User: A tryptophan, set beside a tyrosine on a helix, marks this site on a Sel1 repeat family protein from a Gammaproteobacteria bacterium. The binder is a 67-residue minibinder.

Target: MQLKALLFLSSISYSLWVTAGLTEREKDDFVYDLSLATQGIMVSQFNTGVNYYLGIGIHRDMEKSVYWHQEASKQGHSKAPFNLALIFARGNEVPKDLKLSMNYLDLAAERGNEEALSFLKQIKENQTDDKELLQSLDELCCPQPLLHQKVYEIEK

Starting binder: MEERFETPEEARARARELVRQALEVLRRERELVAEAGGGAENSPEYQELMEEFYSIADLIVRVMAAA

The two are predicted to dock like this:
């Protein structure tokens, strides 16, 4: 598709898309990621899990976030198990499970996830017990990364 | 509603159909907003479209989990 055609369409409806499009763009992006996720595309399974976690383009739903993060994790995604560790450490809308959280954290570290590696290093250096581990995992999730999520550009 | 599938390919085909339906609901939402302008999101028609969208998204997850 020619860039001129895209720029032309943008200039005609720019103000309409800006004022109403934040939510509409998020829903469109959610459906595109969901479509690819159902086809087994690992990155889109992860993105769909994050969208459910944050309520981007869809209402927030932690059970569905777990489902899609687990699908991405089965395919080797390194950030998906980190997010699963956070979800199970908190127990919001899913049963809290610190042992499962720790297993996912170890898995993320095995796959080179830098946040998981850093957090495990801090735990080992401080010799944290299970209760302090849960609190530390909960604090780690608070500045949730996000955003950078890559709005996937569609060149169709 | 709980659907059963004999193969994972049947579940994926059902999910693809549901994705098309979700895209159509979003297309109808955009038309409604363009026609009504400000305040469209408070209309009963808009609320029905969003309930349909969320319902379709829920069903897609159940379809995939049932495979």
């Amino acid at each position: 598709m020619q860039l001129k055609a895209l720029l032309f369409l943008s200039s005609i409806s720019y103000s309409l898309w800006v004022t109403a499009g934040l939510t509409e763009r998020e829903k469109d992006d959610f459906v595109y990621d969901l479509s690819l996720a159902t086809q087994g595309i690992m990155v889109s399974q992860f993105n769909t899990g994050v969208n459910y976690y944050l309520g981007i383009g869809i209402h927030r739903d932690m059970e569905k976030s777990v489902y899609w993060h687990q699908e991405a994790s089965k395919q080797g995604h390194s950030k998906a198990p980190f997010n699963l560790a956070l979800i199970f450490a908190r127990g919001n809308e899913v049963p809290k499970d610190l042992k499962l959280s720790m297993n996912y954290l170890d898995l993320a570290a095995e796959r080179g996830n830098e946040e998981a590696l850093s957090f495990l290093k801090q735990i080992k250096e401080n010799q944290t017990d299970d209760k302090e581990l849960l609190q530390s995992l909960d604090e780690l999730c608070c500045p949730q990364p996000l955003l950078h999520q890559k709005v996937y550009e569609i060149e169709k | 509603m709980e659907e059963r599938f004999e193969t994972p390919e049947e579940a994926r085909a059902r999910a693809r159909e549901l994705v098309r339906q979700a895209l159509e609901v979003l297309r109808r939402e955009r038309e409604l907003v363009a026609e009504a302008g400000g305040g469209a999101e408070n209309s009963p028609e808009y609320q029905e479209l969003m309930e349909e969208f969320y319902s379709i998204a829920d069903l897609i997850v159940r379809v995939m989990a049932a495979a």

How do the two meet?

Model: All structures and binding outcomes here come from computation, not measurement. The binder's first helix lies along the target's helical stretch from Glu24 to Thr38. Its second helix reaches that stretch too, along with the loop carrying Ile58 and His59 and the helix bearing Lys64, Tyr67 and that tryptophan, Trp68.

User: The first step is D58N, in the binder's second helix. What happens?

Model: The binder's Asp58 forms a salt bridge with the target's Lys64, though it also sits near the like-charged Asp61. Predicted binding is greatly reduced, and the variant has no reliable docked position. Asparagine keeps the size but drops the charge, so the salt bridge probably matters more than any repulsion.

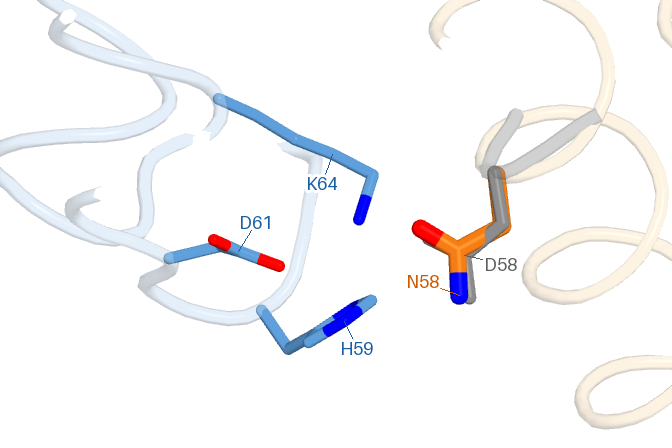
D58N overlaid on the earlier pose, with the old side chain gray, the new one orange, and target residues His59, Asp61 and Lys64 blue. The close-ups each come from a single predicted structure, whose polar contacts are dashed; the description keeps to bonds found in a majority of the models.

User: What about A57Y, next door?

Model: The binder's Ala57 only grazes the target's Phe30, Tyr52 and Ile58. The variant ranks far lower, with no convincing placement. The space between those side chains is likely too small for a tyrosine ring.

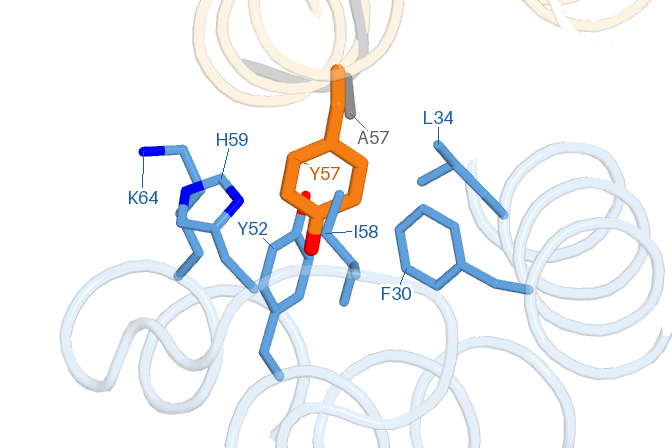
A57Y overlaid on the earlier pose, among target residues including Phe30, Tyr52 and Ile58.

User: And V19T, F53V and A65S together?

Model: The binder's Val19, in the first helix, rests on the target's Ser35. In the second, Phe53 lies against the target's Lys27, Phe30 and Val31, and Ala65 meets Tyr67. This set is predicted to impair binding severely, and no dependable complex emerges. Each substitution shrinks a nonpolar contact or makes it more polar, but this step cannot apportion the blame.

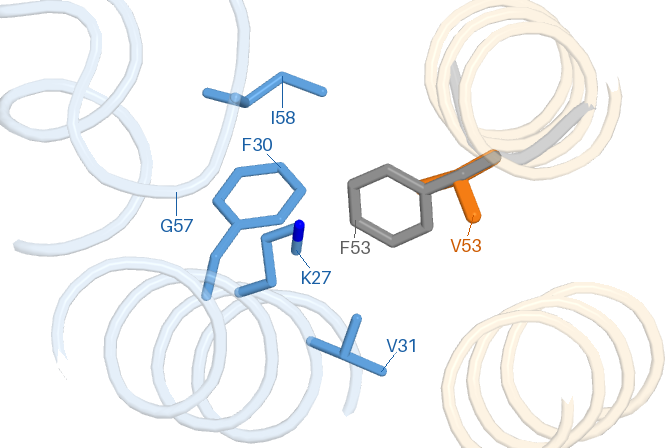
F53V overlaid on the earlier pose, near the target's Lys27, Phe30 and Val31.

User: How does D58P fare?

Model: It replaces the aspartate paired with the target's Lys64. The modelled interaction gets much weaker, and the binder's position becomes uncertain. The lost charge is again a likely cause, and proline, lacking a backbone amide hydrogen, may also distort the helix.

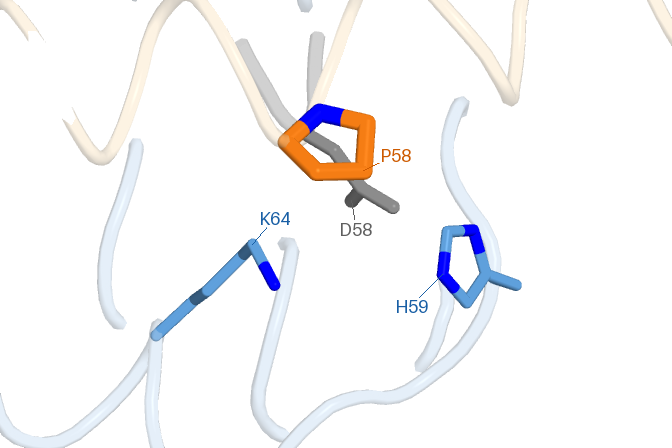
D58P overlaid on the earlier pose, beside the target's His59 and Lys64.

User: What does L26Q do in the first helix?

Model: The binder's Leu26 leans on the target's Lys27. The substitution is expected to reduce affinity sharply, and it yields no trustworthy pose. Lysine has a long hydrocarbon stem beneath its charge, which leucine presumably covers better than polar glutamine can.

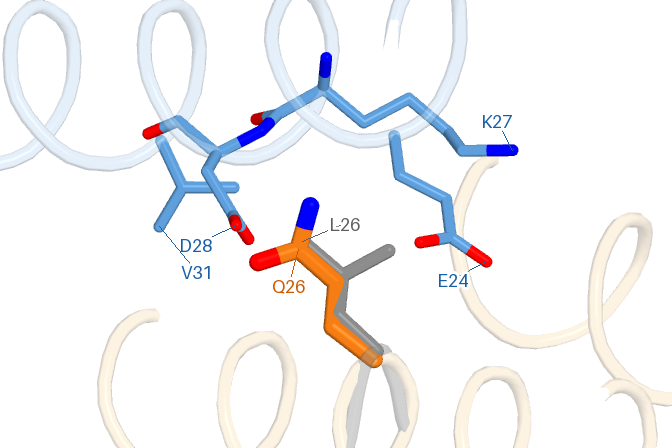
L26Q overlaid on the earlier pose, with the target's Glu24, Lys27, Asp28 and Val31.

User: What if the substitution is D58A?

Model: This trades the partner of the target's Lys64 for a methyl group. The design ranks far below the current lead, again without a settled pose. Alanine suits helices well, so the simplest reading of all three replacements is that this position needs its negative charge.

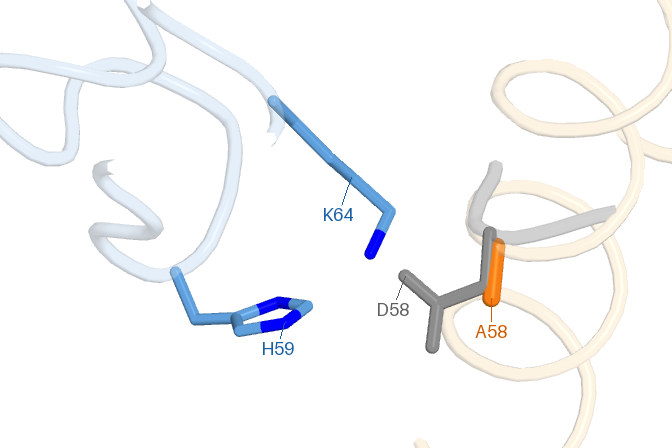
D58A overlaid on the earlier pose, next to the target's His59 and Lys64.

User: What comes of M64T, near the binder's C-terminus?

Model: The binder's Met64 nestles against the target's Thr38, Tyr67 and Trp68, with a backbone hydrogen bond to Tyr67. Predicted binding is reduced. Threonine keeps only the contact with Trp68, apparently being too short to span the patch as flexible methionine does.

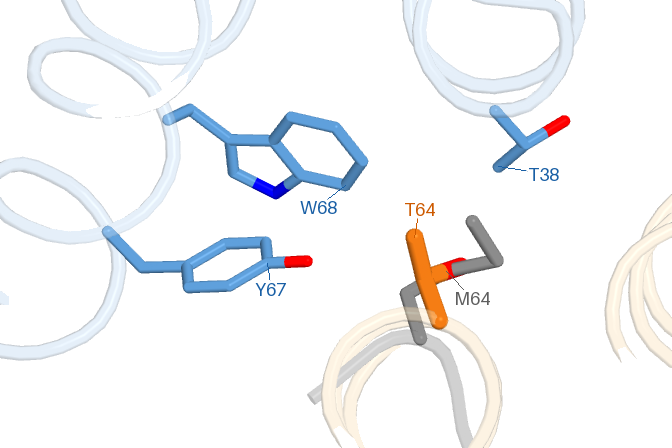
M64T with the target's Thr38, Tyr67 and Trp68.

User: How about R30E, F53L and D58N in one step?

Model: The binder's Arg30 and Asp58 form salt bridges with the target's Asp28 and Lys64, respectively, while Phe53 covers Lys27, Phe30 and Val31. The modelled interaction becomes far weaker, with no credible docking. Glutamate could repel the target's Asp28, but D58N causes a similar drop alone, so little can be learned about the other two substitutions.

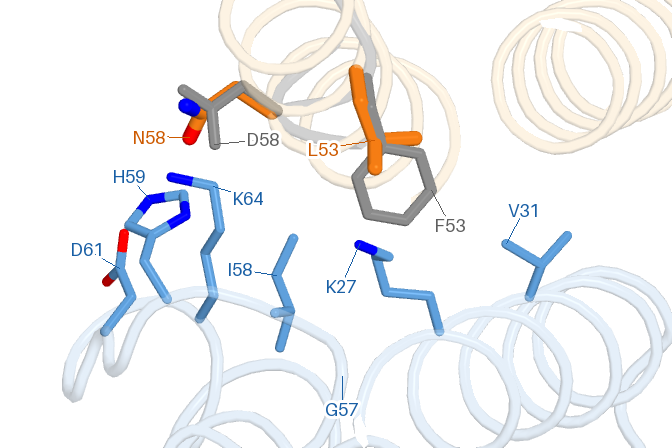
F53L and D58N overlaid on the earlier pose, with target residues including Lys27, Val31 and Lys64.

User: And the combination F53Y, I60S and A65G?

Model: Here the binder's Phe53 touches the target's Lys27, Phe30 and Val31, Ile60 touches Leu34, and Ala65 touches Tyr67. Together the substitutions are predicted to impair binding heavily, leaving the pose unresolved. Tyrosine adds a hydroxyl, serine gives up nonpolar bulk and glycine tends to loosen helices, but their effects cannot be separated here.

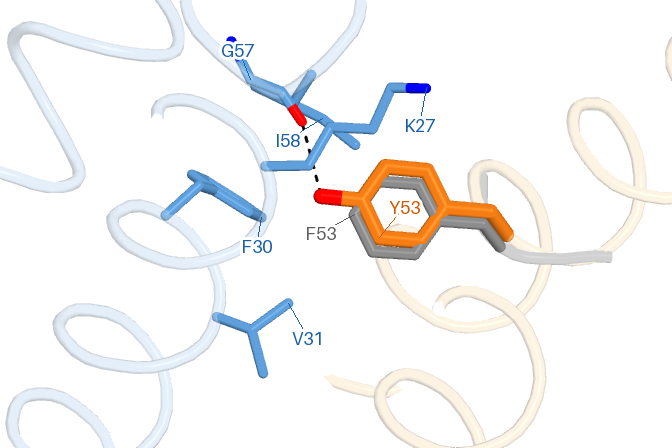
F53Y near the target's Lys27, Phe30, Val31, Gly57 and Ile58.

User: What happens with R30Q, I60V and A65V?

Model: The binder's Arg30 pairs with the target's Asp28, while Ile60 and Ala65 sit against Leu34 and Tyr67. This variant ranks lower. Glutamine makes a hydrogen bond to Asp28, both new valines retain the old contacts, and the binder's Val19 now also reaches the target's Leu34. Losing the salt bridge may be the cost, though no substitution is isolated.

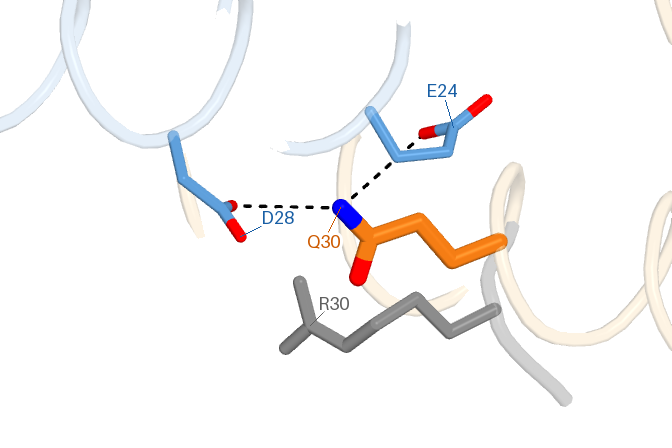
R30Q beside the target's Glu24 and Asp28.

User: What does F53W do?

Model: It enlarges the binder's ring lying on the target's Lys27, Phe30 and Val31. Predicted binding is sharply reduced, and no pose can be trusted. Tryptophan's fused rings are probably too wide for this space.

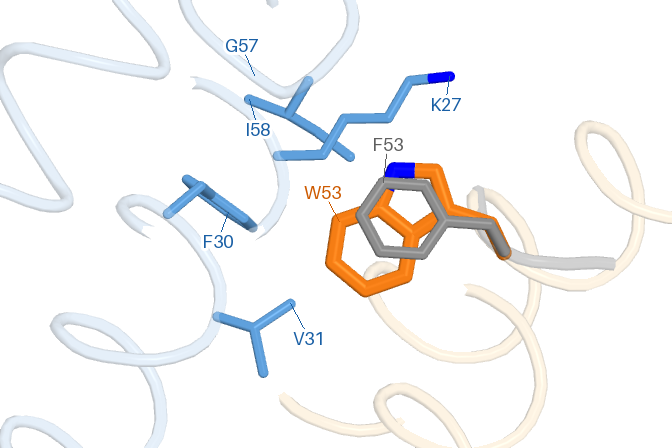
F53W overlaid on the earlier pose, with the target's Lys27, Phe30, Val31, Gly57 and Ile58.

User: And M64A?

Model: This trims the methionine that spans the target's Thr38, Tyr67 and Trp68. It is expected to reduce affinity greatly, and the binder finds no clear seat. Alanine is shorter than threonine and fares worse, suggesting that the patch needs a long side chain.

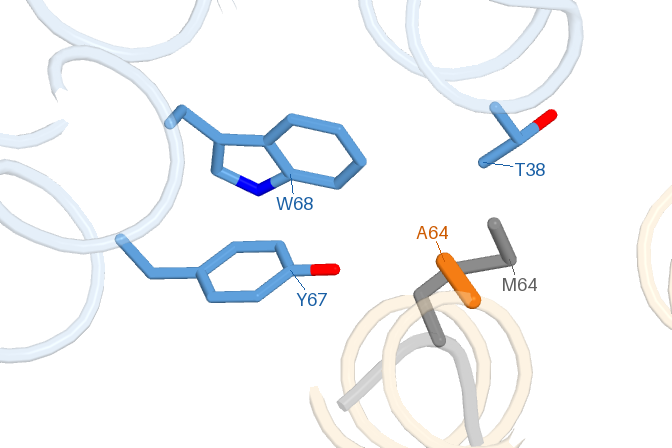
M64A overlaid on the earlier pose, facing the target's Thr38, Tyr67 and Trp68.

User: How does F53Y do on its own?

Model: The starting design is still the current lead, with its Phe53 against the target's Lys27, Phe30 and Val31. The modelled interaction gets much stronger, and this variant becomes the current lead. Tyr53 keeps Lys27 and Val31, exchanges Phe30 for the target's Ile58, and hydrogen bonds to the backbone of the target's Gly57. The hydroxyl likely anchors the ring to that loop without tryptophan's width. The earlier drop with F53Y therefore points to I60S, A65G or both.

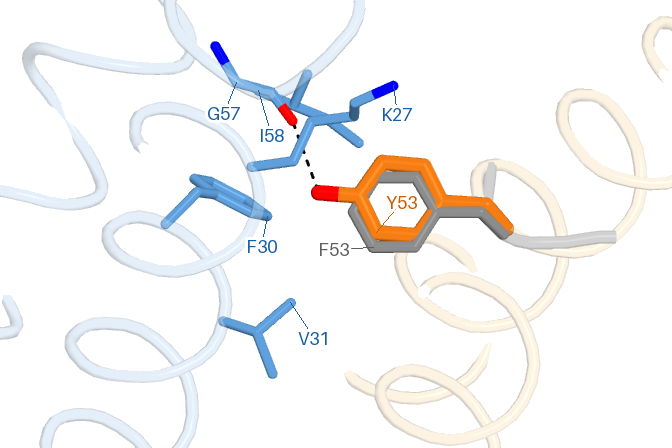
F53Y with the target's Lys27, Phe30, Val31, Gly57 and Ile58.

User: With Tyr53 carried forward, what does V19T do?

Model: The binder's Val19 rests on the target's Ser35. The variant ranks far lower. Threonine still touches Ser35, but the binder's Met64 loses its packing against the target's Tyr67. Burying a hydroxyl in place of a methyl may be unfavorable, although the contacts do not fully explain so large a drop.

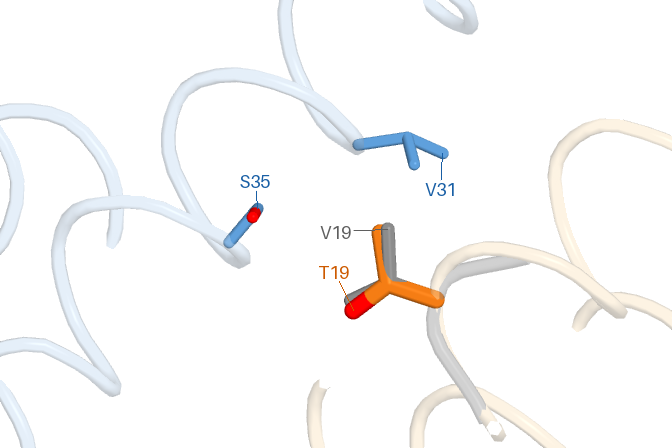
V19T near the target's Val31 and Ser35.

User: What about A22M, V33I and I60V?

Model: In the binder's first helix, Ala22 only brushes the target's Val31, and Val33 has no lasting contact. In the second, Ile60 meets the target's Leu34. Predicted binding is improved, and all three substitutions pass into the current lead. Met22 fits against the target's Phe30, Val31 and Leu34, Ile33 just skims Glu24, and Val60 stays on Leu34, which the binder's Val19 now reaches too. Methionine filling a nonpolar gap is a plausible reason, but it is not tested alone.

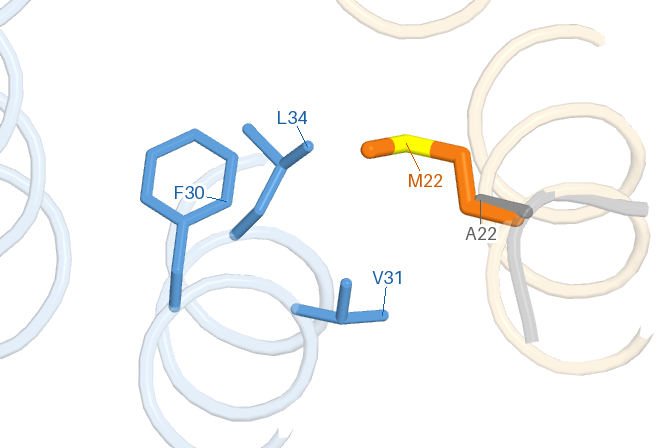
A22M against the target's Phe30, Val31 and Leu34.

User: And M50W on that design?

Model: The binder's Met50, in the second helix, lies against the target's Lys27. The substitution is predicted to impair binding, so the current lead stands. Tryptophan touches the same lysine and gains no new partner. The contacts offer no clear cause, though a rigid ring may fit less easily than methionine.

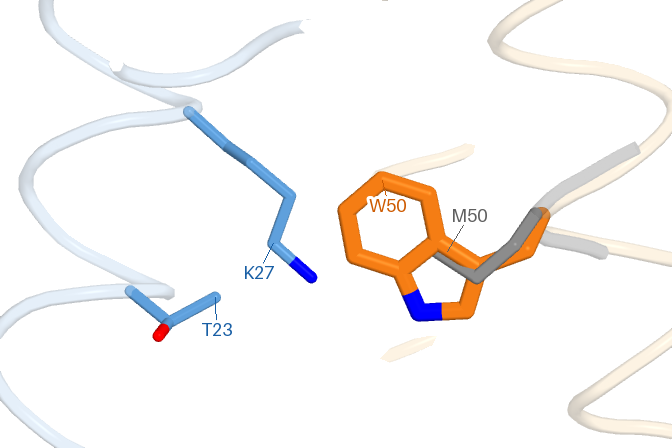
M50W beside the target's Thr23 and Lys27.

User: Which design is best overall, and what does this target want?

Model: The design carrying A22M, V33I, F53Y and I60V ranks highest, far above the start, and its interface is predicted with confidence.

Final binder: MEERFETPEEARARARELVRQMLEVLRRERELIAEAGGGAENSPEYQELMEEYYSIADLVVRVMAAA

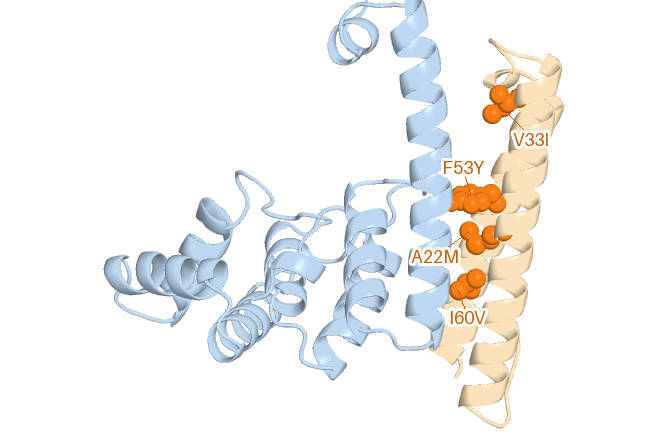
The final complex, with the target pale blue, the binder pale orange and the side chains that differ from the start as orange spheres.

The predictions favor a largely nonpolar interface held by a few well-placed polar groups. The clearest gain is tyrosine at binder position 53, reaching the backbone of the target's Gly57. Aspartate at binder position 58 is favored opposite the target's Lys64. Less certainly, so is arginine at 30 opposite the target's Asp28.

For packing, they favor the binder's Met64 across the target's Thr38, Tyr67 and Trp68, its Leu26 and Met50 along Lys27, and its Val19 by Leu34 and Ser35. The binder's Met22 and Val60, against the target's Leu34, are supported only as part of a group.

In the binder, the predictions argue against removing the charge at 58, shortening the side chain at 64, adding polarity at 19 or 26, and placing tyrosine at 57 or tryptophan at 50 or 53.